Q: What is the target, and where does the binder sit?

A: It is a bacterial cytoplasmic protein, possibly a single domain of it. The binder, an antibody Fv, covers a site made mostly of loops, with acidic, aromatic and aliphatic side chains.

Q: Here is the target: MINHFEEAHRFSRFNRKSLESDSTCGCFYCIEIYHPEKIDDWADEDENTAICPYCGIDSVIGESSGYPITKEFLKSMHEVWF

And the starting antibody: VH: EVKLEESGGGLVQPGRSMKLSCVASGFDFSEKWMNWVRQSPEKGLEWIAQILNRLNDYETYYSDSVKGRFTISRDDSKSSVYLQMKNLRSEDMGIYYCTWLRVTSSNWGQGTSVTVSS VL: DVVMTQTPLSLPVSLGDQASISCRSSQSLLRGSFYNYLHWYLQKPGQSPKLLIHRASYRASGVPDRFSGSGSGTDFTLKISRVEAEDLGVYFCSQFLIRGYTFGGGTKLELK

Folding the sequences together gives this model.
């Protein structure tokens, strides 16, 4: 059975466009939740993947992913992926 | 331009204490996680300690080799991170780097040398 | 703990040679079927380490295209297509995925 925490990971790459329309995002490495305007660095040549402004890992997902941006959800993602 | 400058190293006898300092500039230091990494001929590069930012309650993490003996701390008003080293051993000898590590980039100071000699 | 094993320990070359350095991790560094959290550093004499390759195959800013990284999971390779004098030094692989960052033992690239 594929769980939501594994599925949500794909929303952490090439997510600049979706994050620009979101009001909430979170990092599943450091478990912080913030407004996407805080994001000050973008990975890859096209600068399309968010880098967490605090921990520096490319592990940010936004509310437009359809997944809850809560500390509990992000902690569960952390346990699966880190 | 990001700059990290370590200081406080030198010669110390086994069992004694030493405090390292690192001053940062050129980035928003208070919001970033900071690390100490040491380098010795015998063990190469070895991560030692990490301190998180205020948003993460300044939580700290240590390698098993130094846990209980070393304390990492920071003073955001001075853009500084510190490493208090107690009960030093010969295996703690090396060059200590202050680092700001990210998945796509990294910044290292020039290092400060710690010699533990009886 | 993730153990990083580099080979060779020393790699003597002539300028213009191709060089290849291997790194093996004790655990997979692949995440999301896309990114391997394996990094390569170069440390020149008297300097601190400098990032060359992040996430196994992406060159850091300012790194010449003669450097390339490849591999996935547990086995990774750094290649230099034409060694120049400025490339001499010690190369380290590193992981930044699992708590307690770990480094390979280093590979010294030196003139024959």
């Amino acid at each position: 059975m594929i769980n939501h925490f594994e599925e949500a990971h794909r929303f952490s790459r090439f997510n600049r466009k979706s994050l620009e329309s979101d009001s909430t995002c979170g990092c599943f490495y450091c478990i912080e939740i913030y407004h996407p305007e805080k994001i000050d660095d973008w990975a890859d040549e096209d600068e399309n993947t968010a880098i967490c402004p605090y921990c520096g890992i490319d592990s940010v997902i936004g509310e437009s992913s359809g997944y809850p941006i809560t500390k509990e959800f992000l902690k569960s993602m952390h346990e699966v992926w880190f | 331009e990001v700059k990290l400058e370590e200081s406080g190293g030198g010669l110390v006898q086994p069992g004694r204490s030493m405090k390292l300092s690192c001053v940062a500039s050129g980035f928003d230091f208070s919001e970033k996680w900071m690390n100490w990494v040491r380098q010795s001929p015998e063990k190469g590069l070895e991560w030692i300690a990490q301190i998180l930012n205020r948003l993460n309650d300044y939580e700290t993490y240590y390698s098993d080799s130094v846990k209980g003996r070393f304390t990492i701390s920071r003073d955001d008003s001075k853009s500084s991170v510190y490493l208090q080293m107690k009960n030093l051993r010969s295996e703690d000898m090396g060059i200590y780097y202050c680092t700001w590590l990210r998945v796509t980039s990294s910044n290292w100071g020039q290092g400060t040398s710690v010699t533990v000699s009886s | 703990d993730v153990v990083m094993t580099q080979t060779p320990l020393s790699l003597p070359v002539s300028l213009g040679d191709q060089a290849s350095i291997s790194c093996r991790s004790s655990q997979s560094l692949l995440r999301g079927s896309f990114y391997n959290y394996l990094h390569w550093y170069l440390q020149k004499p008297g300097q601190s380490p400098k990032l060359l390759i992040h996430r196994a195959s992406y060159r850091a800013s300012g790194v010449p295209d003669r450097f390339s990284g490849s591999g996935s999971g547990t086995d990774f390779t750094l290649k230099i297509s034409r060694v120049e004098a400025e490339d001499l030094g010690v190369y380290f692989c590193s992981q930044f995925l699992i708590r307690g960052y770990t480094f390979g033992g280093g590979t010294k690239l030196e003139l024959k």

How are the rounds judged?

A: All structures and binding outcomes here are computed rather than measured. Each round is compared with the reference, the best design so far, and only improvements carry forward. Numbering is sequential along each chain, not by an antibody scheme. Antibody residues are marked heavy-chain or light-chain; the rest are the target's.

Q: What's heavy-chain E31W+L101M likely to do to binding?

A: It is predicted to diminish it. The tryptophan rests on Tyr54 as the glutamate did, and the methionine, like the leucine, only grazes the target. Light-chain Arg31 stops packing against Trp81, so the new side chains seem to offer little in return.

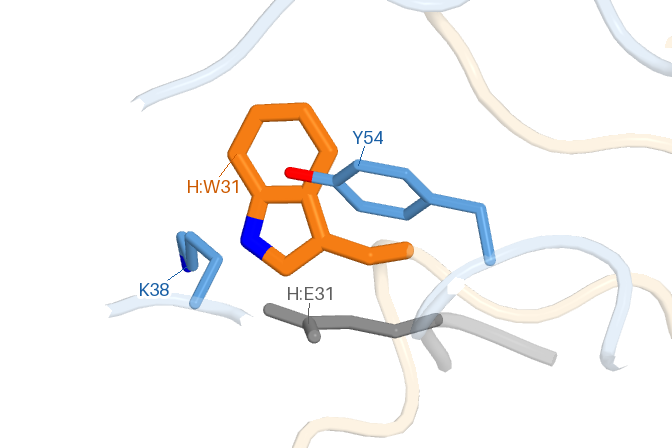
Heavy-chain E31W, with the old side chain gray, the new one orange, and target Lys38 and Tyr54 blue. Here and below, any dashes link polar atoms that lie close in one sampled model; the text follows the consensus of the predictions, so the two can differ.

Q: How does the heavy-chain S105K substitution alter the interaction?

A: The predicted interaction is enhanced, making this the reference. The serine had no stable partner, whereas the longer, positive lysine lies against Asp41 and forms a salt bridge, the probable source of the gain.

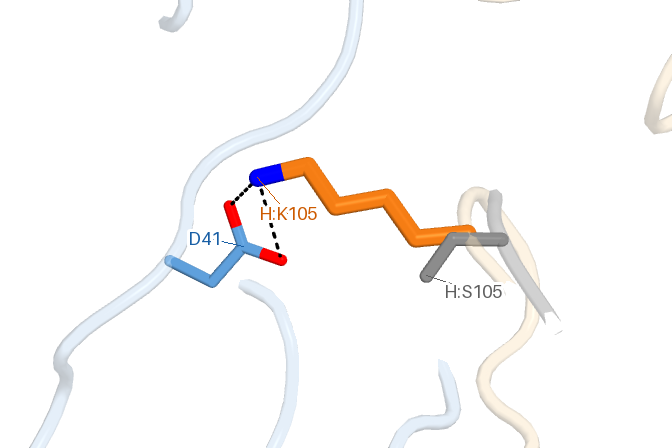
Heavy-chain S105K with target Asp41.

Q: What happens to binding in the light-chain F34G variant?

A: It is expected to go down. The phenylalanine lay against Arg13, and glycine has no side chain to replace it. Light-chain Arg31 also loses its hydrogen bond to the Trp81 backbone, perhaps because glycine loosens the loop.

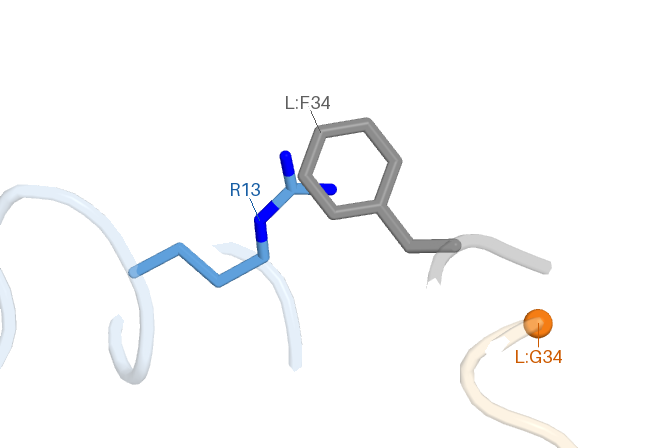
Light-chain F34G with target Arg13.

Q: What's light-chain Y35S+L38F likely to do?

A: Enhance binding, by prediction, so both join the reference. The serine gives up the tyrosine's packing on Arg13 and hydrogen bond to Asp44, and position 38 stays out of steady contact. Light-chain Tyr37 gains packing on Phe82, but the contacts don't clearly explain the improvement.

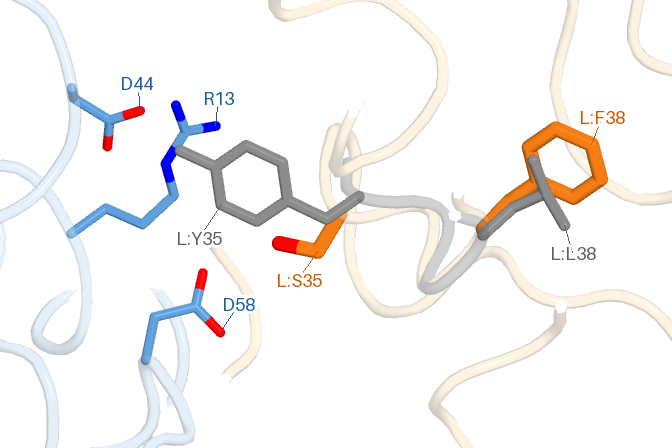
Light-chain Y35S+L38F with target Arg13, Asp44 and Asp58.

Q: How does heavy-chain N56Q with light-chain I98P alter the interaction?

A: The modelled interaction is enhanced, and both are kept. Glutamine, one carbon longer than asparagine, retains the hydrogen bond to Glu32 and adds one to the Cys30 backbone. The proline brushes Tyr29, and light-chain Tyr37 now meets Ile57. Either substitution could be responsible.

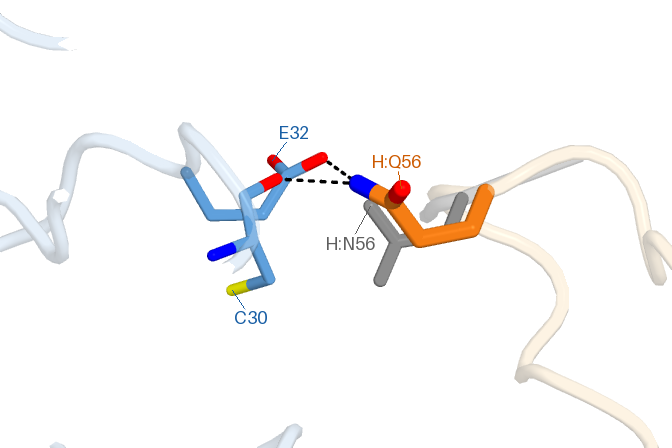
Heavy-chain N56Q with target Cys30 and Glu32.

Q: What happens to binding with heavy-chain K32E?

A: It is predicted to fall sharply. The lysine made a salt bridge with Asp40 and a hydrogen bond to the Pro53 backbone. Glutamate loses both and puts negative charge beside Asp40. Heavy-chain Arg102 picks up those partners, apparently without making up the loss.

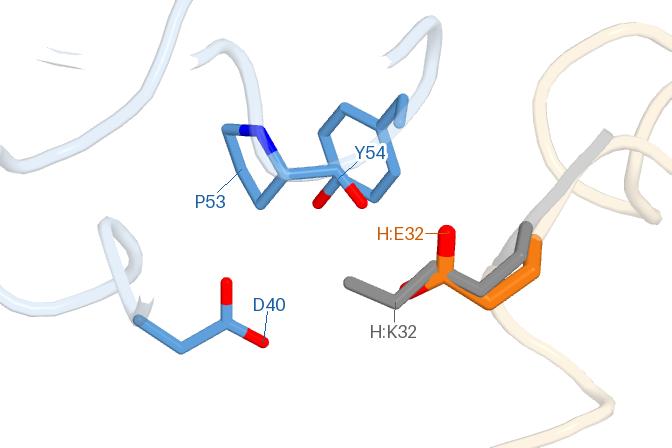
Heavy-chain K32E with target Asp40, Pro53 and Tyr54.

Q: What's heavy-chain V103E likely to do?

A: It is expected to diminish binding. The backbone hydrogen bond with Gly56 survives and a bond to the Asp58 backbone appears, but the valine's packing on Ile57 goes. The new carboxylate also sits near that of Asp58, which probably repels it.

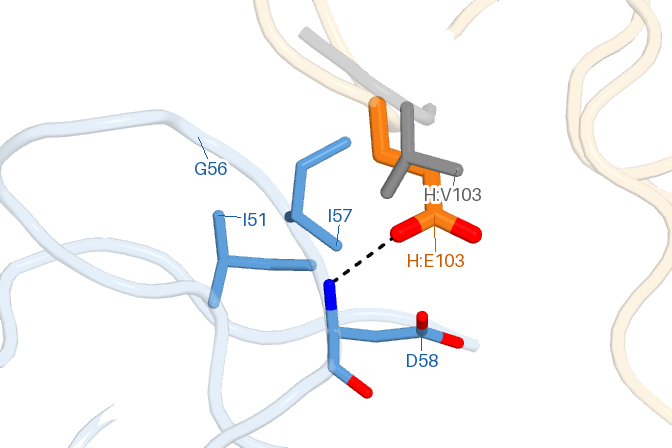
Heavy-chain V103E with target Gly56, Ile57 and Asp58.

Q: How does heavy-chain K32T+R102K with light-chain R31I+G32Y alter the interaction?

A: The computed interaction is greatly diminished. The threonine loses the bonds to Asp40 and Pro53, the isoleucine loses the hydrogen bond to Trp81, and heavy-chain Lys105 no longer bridges to Asp41. These losses seem to outweigh the new lysine's bond to the Pro53 backbone and the tyrosine's packing against Trp81 and Phe82.

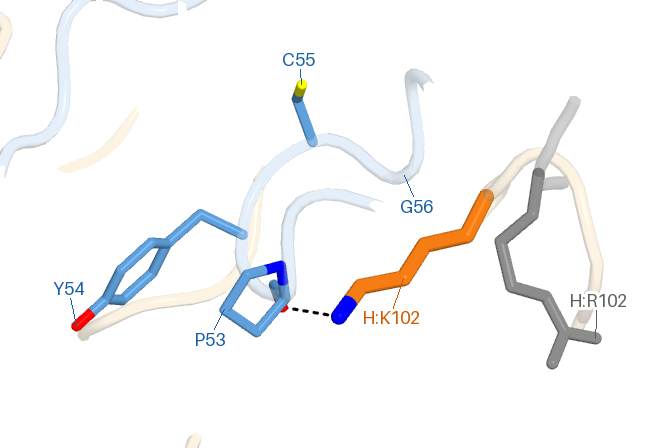
Heavy-chain R102K with target Pro53 and Gly56.

Q: What happens with heavy-chain L55E and light-chain S35D+P98I+G100P?

A: Predicted binding goes up, and all four enter the reference. Where the serine only skimmed Asp58, the aspartate forms a salt bridge with Arg13 and a hydrogen bond to His9. Heavy-chain Arg102 also gains a bridge to Asp41. These may offset placing the glutamate, which still leans on Tyr54, near the like charge of Glu32. Light-chain Ile98 and Pro100 make no lasting contact.

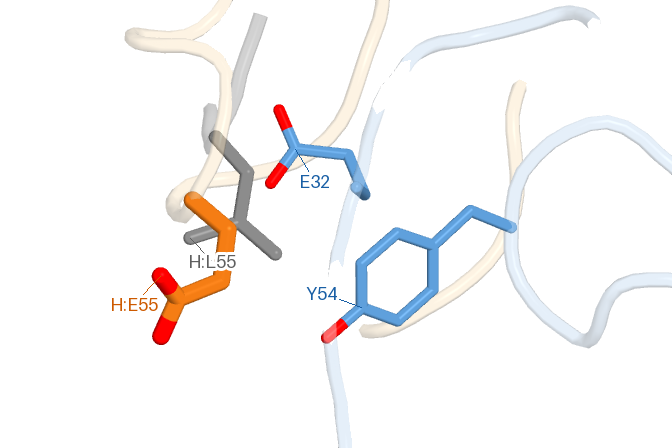
Heavy-chain L55E with target Glu32 and Tyr54.

Q: What's heavy-chain N53F with light-chain L97M likely to do?

A: Diminish binding, the prediction says. The phenylalanine keeps Tyr54 and adds contact with Glu32, but the methionine loses the leucine's packing on Tyr29, and heavy-chain Arg102 loses its bridge to Asp41. Either loss may matter.

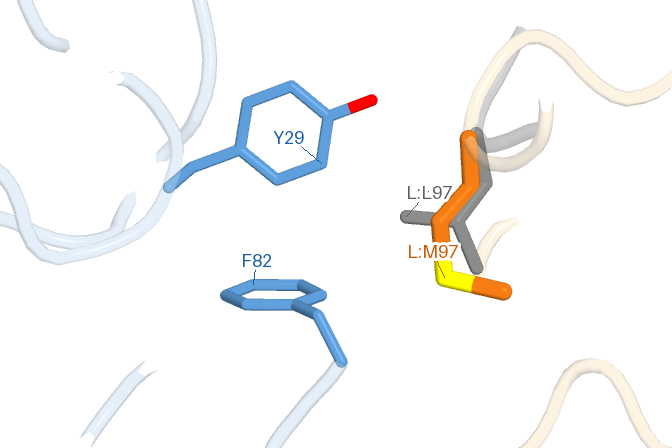
Light-chain L97M with target Tyr29 and Phe82.

Q: How does heavy-chain T104I with light-chain L97A alter the interaction?

A: It is greatly diminished in the prediction. The isoleucine keeps Ala43 and also reaches Ile51. The alanine retains a backbone hydrogen bond to Tyr29 but seems too short to pack against Tyr29 and Phe82. Heavy-chain contacts with Asp41 thin out too.

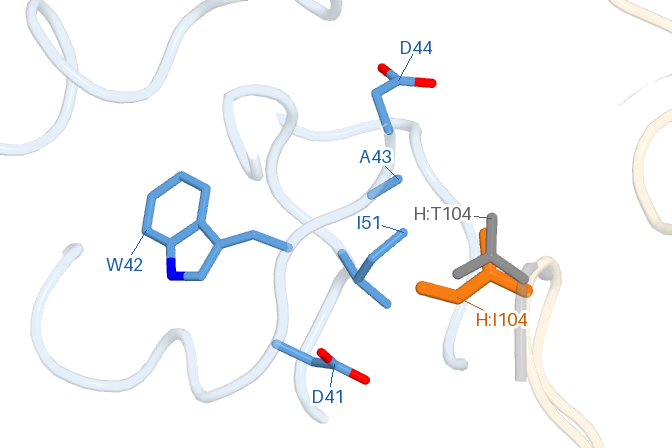
Heavy-chain T104I with target Ala43 and Ile51.

Q: What happens with heavy-chain N53D+L101K+V103Y and light-chain D35Y?

A: Binding is expected to drop steeply. The new aspartate lies near the like-charged Glu32, and heavy-chain Tyr103 loses the valine's packing on Ile57 and Asp58, although the lysine now meets Gly56 and Ile57. Light-chain Tyr35 trades the Arg13 salt bridge for packing and a hydrogen bond to Ser12. Poorer charge matching is a plausible cause.

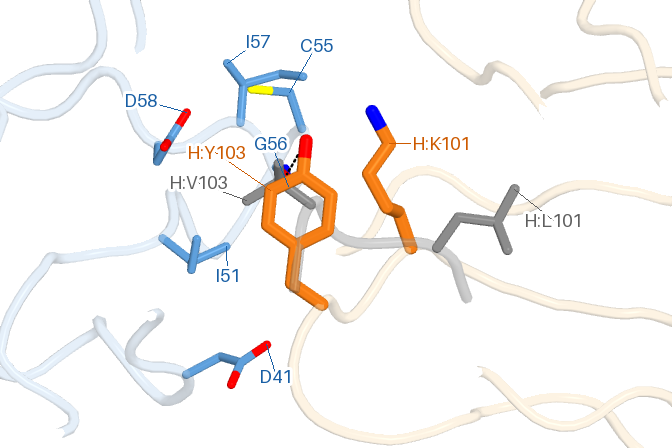
Heavy-chain V103Y+L101K, the old binder overlaid on the new pose, with target Asp41, Ile51, Gly56 and Ile57.

Q: What's heavy-chain W33L+L101N with light-chain R31D+D35Y likely to do?

A: Greatly diminish predicted binding. No reliable arrangement of the complex emerges, so the new contacts are unknown. The substitutions remove the tryptophan covering Tyr29, Cys30, Tyr54 and Cys55, the arginine on Phe82 and the aspartate paired with Arg13.

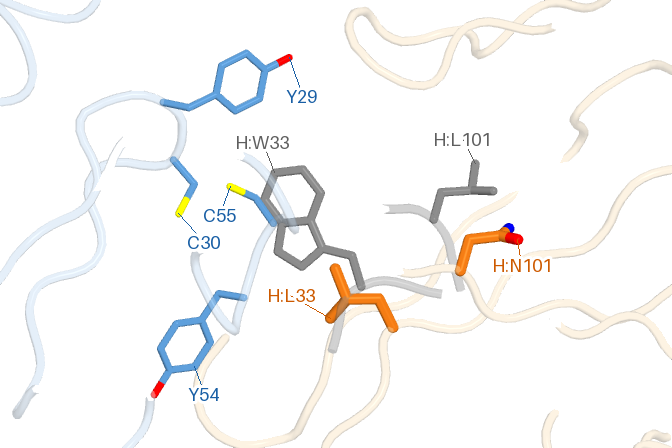
Heavy-chain W33L+L101N with target Tyr29, Cys30, Tyr54 and Cys55.

Q: How does heavy-chain W33Y+T104L alter the interaction?

A: The modelled interaction is much diminished, and again the antibody cannot be placed with confidence. Losing the tryptophan's broad ring is a plausible reason, but the threonine against Ala43 changes too, and this round cannot separate them.

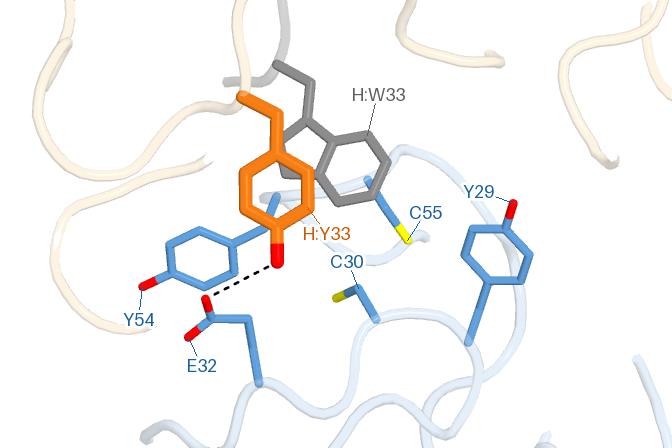
Heavy-chain W33Y with target Tyr29, Cys30, Glu32, Tyr54 and Cys55.

Q: What happens with heavy-chain D28W+Q56G+R102H and light-chain G32V?

A: Computed binding goes far down. Glycine gives up the glutamine's contact with Glu32. Histidine, shorter than arginine and mostly neutral, keeps Ile51 but loses Gly56 and the Asp41 salt bridge. The tryptophan merely grazes Lys38, and the valine's packing against Trp81 apparently cannot compensate.

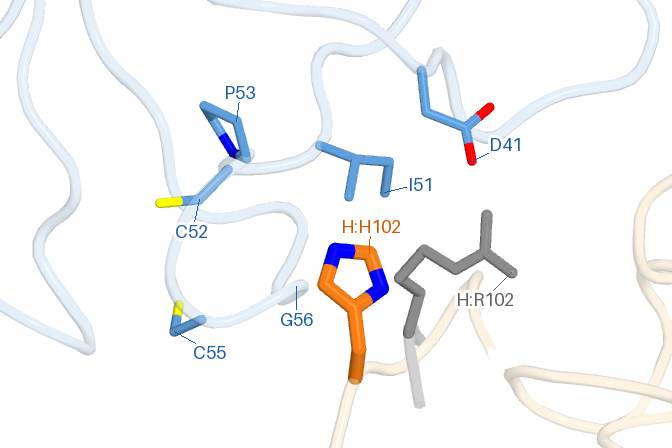
Heavy-chain R102H with target Asp41, Ile51 and Gly56.

Q: What's light-chain R31F+Y58L likely to do?

A: It is predicted to diminish binding. The phenylalanine sits on Phe82 as the arginine did, and neither tyrosine nor leucine steadily touches the target. Light-chain Arg55 ends up near the like-charged Arg13, but the loop gains contacts with Trp81, so the cause is unclear.

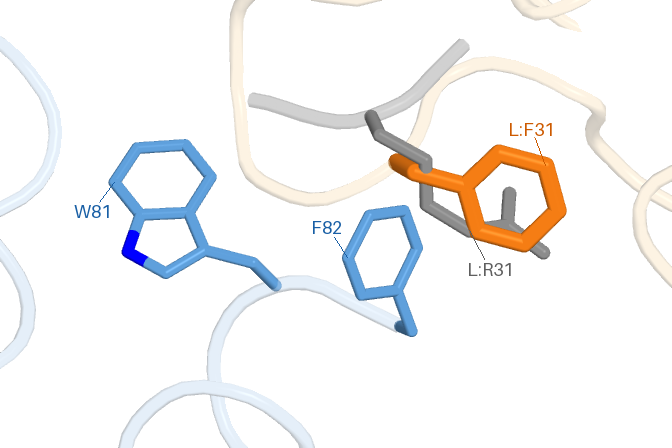
Light-chain R31F with target Trp81 and Phe82.

Q: How does heavy-chain W33Y alone alter the interaction?

A: The predicted interaction is greatly diminished. Tyrosine still packs against Tyr54 and Cys55, but loses Tyr29, Cys30 and the backbone hydrogen bond with Tyr54. With the substitution isolated, the inference is that one ring cannot span the patch that tryptophan's two cover.

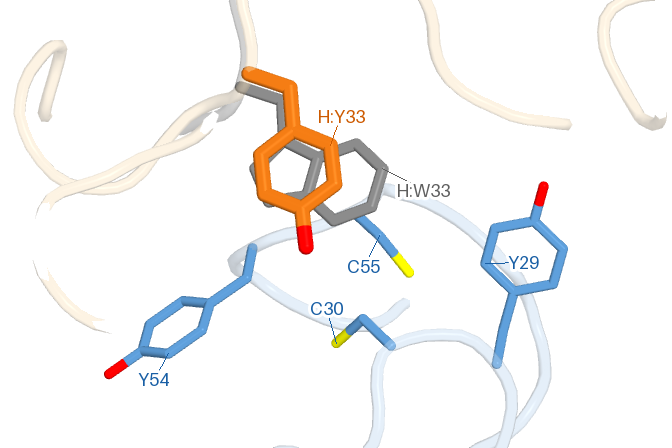
Heavy-chain W33Y with target Tyr29, Cys30, Tyr54 and Cys55.

Q: What happens with heavy-chain V103T and light-chain D35T?

A: Binding is expected to fall a long way. Heavy-chain Thr103, shaped like valine but polar, keeps the Gly56 backbone bond yet loses the packing on Ile51, Ile57 and Asp58. Light-chain Thr35 loses the bonds to His9 and Arg13. Both could contribute.

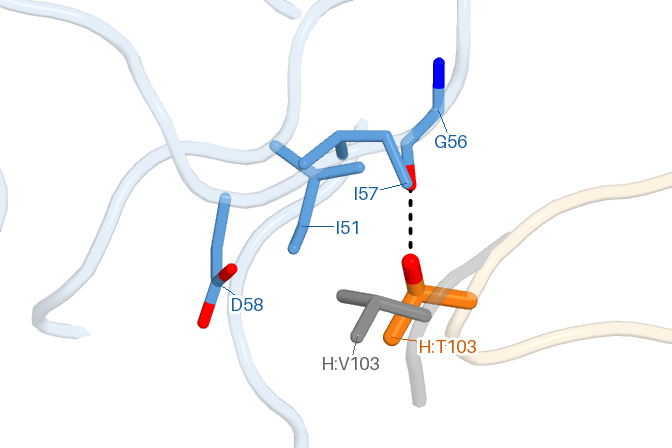
Heavy-chain V103T with target Ile51, Gly56, Ile57 and Asp58.

Q: Which design comes out best?

A: The one with heavy-chain L55E+N56Q+S105K and light-chain Y35D+L38F+G100P; light-chain position 98 is back to isoleucine. It is predicted to bind far better than the start, with a confidently modelled interface.

Its sequence is: VH: EVKLEESGGGLVQPGRSMKLSCVASGFDFSEKWMNWVRQSPEKGLEWIAQILNREQDYETYYSDSVKGRFTISRDDSKSSVYLQMKNLRSEDMGIYYCTWLRVTKSNWGQGTSVTVSS VL: DVVMTQTPLSLPVSLGDQASISCRSSQSLLRGSFDNYFHWYLQKPGQSPKLLIHRASYRASGVPDRFSGSGSGTDFTLKISRVEAEDLGVYFCSQFLIRPYTFGGGTKLELK

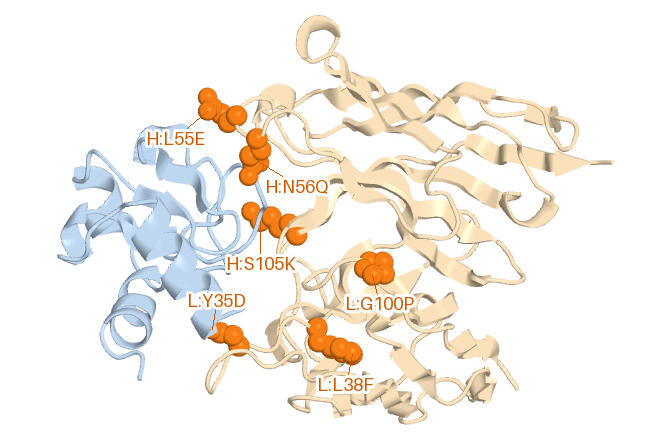
The final complex, with the target pale blue, the binder pale orange and side chains that differ from the start as orange spheres.

Q: What does this target want from a binder?

A: The predictions favor close packing surrounded by matched charges. Single substitutions give the firmest evidence, all on the heavy chain: a broad Trp33 over Tyr29, Cys30, Tyr54 and Cys55, a compact nonpolar Val103 against Ile51 and Ile57, and positive heavy-chain Lys32 and Lys105 facing Asp40 and Asp41.

Combined substitutions suggest, less firmly, heavy-chain Arg102 for Asp41, light-chain Asp35 for His9 and Arg13, and light-chain Leu97 for Tyr29 and Phe82. Light-chain Arg55 bridges Asp44 and Asp58, though no round varies it.

The predictions disfavor shrinking the packing side chains, removing salt bridges, and placing acids beside Asp40 or Asp58. An acid near Glu32 is tolerated at heavy-chain position 55, at least alongside other changes, while extra aromatic bulk brings no dependable gain.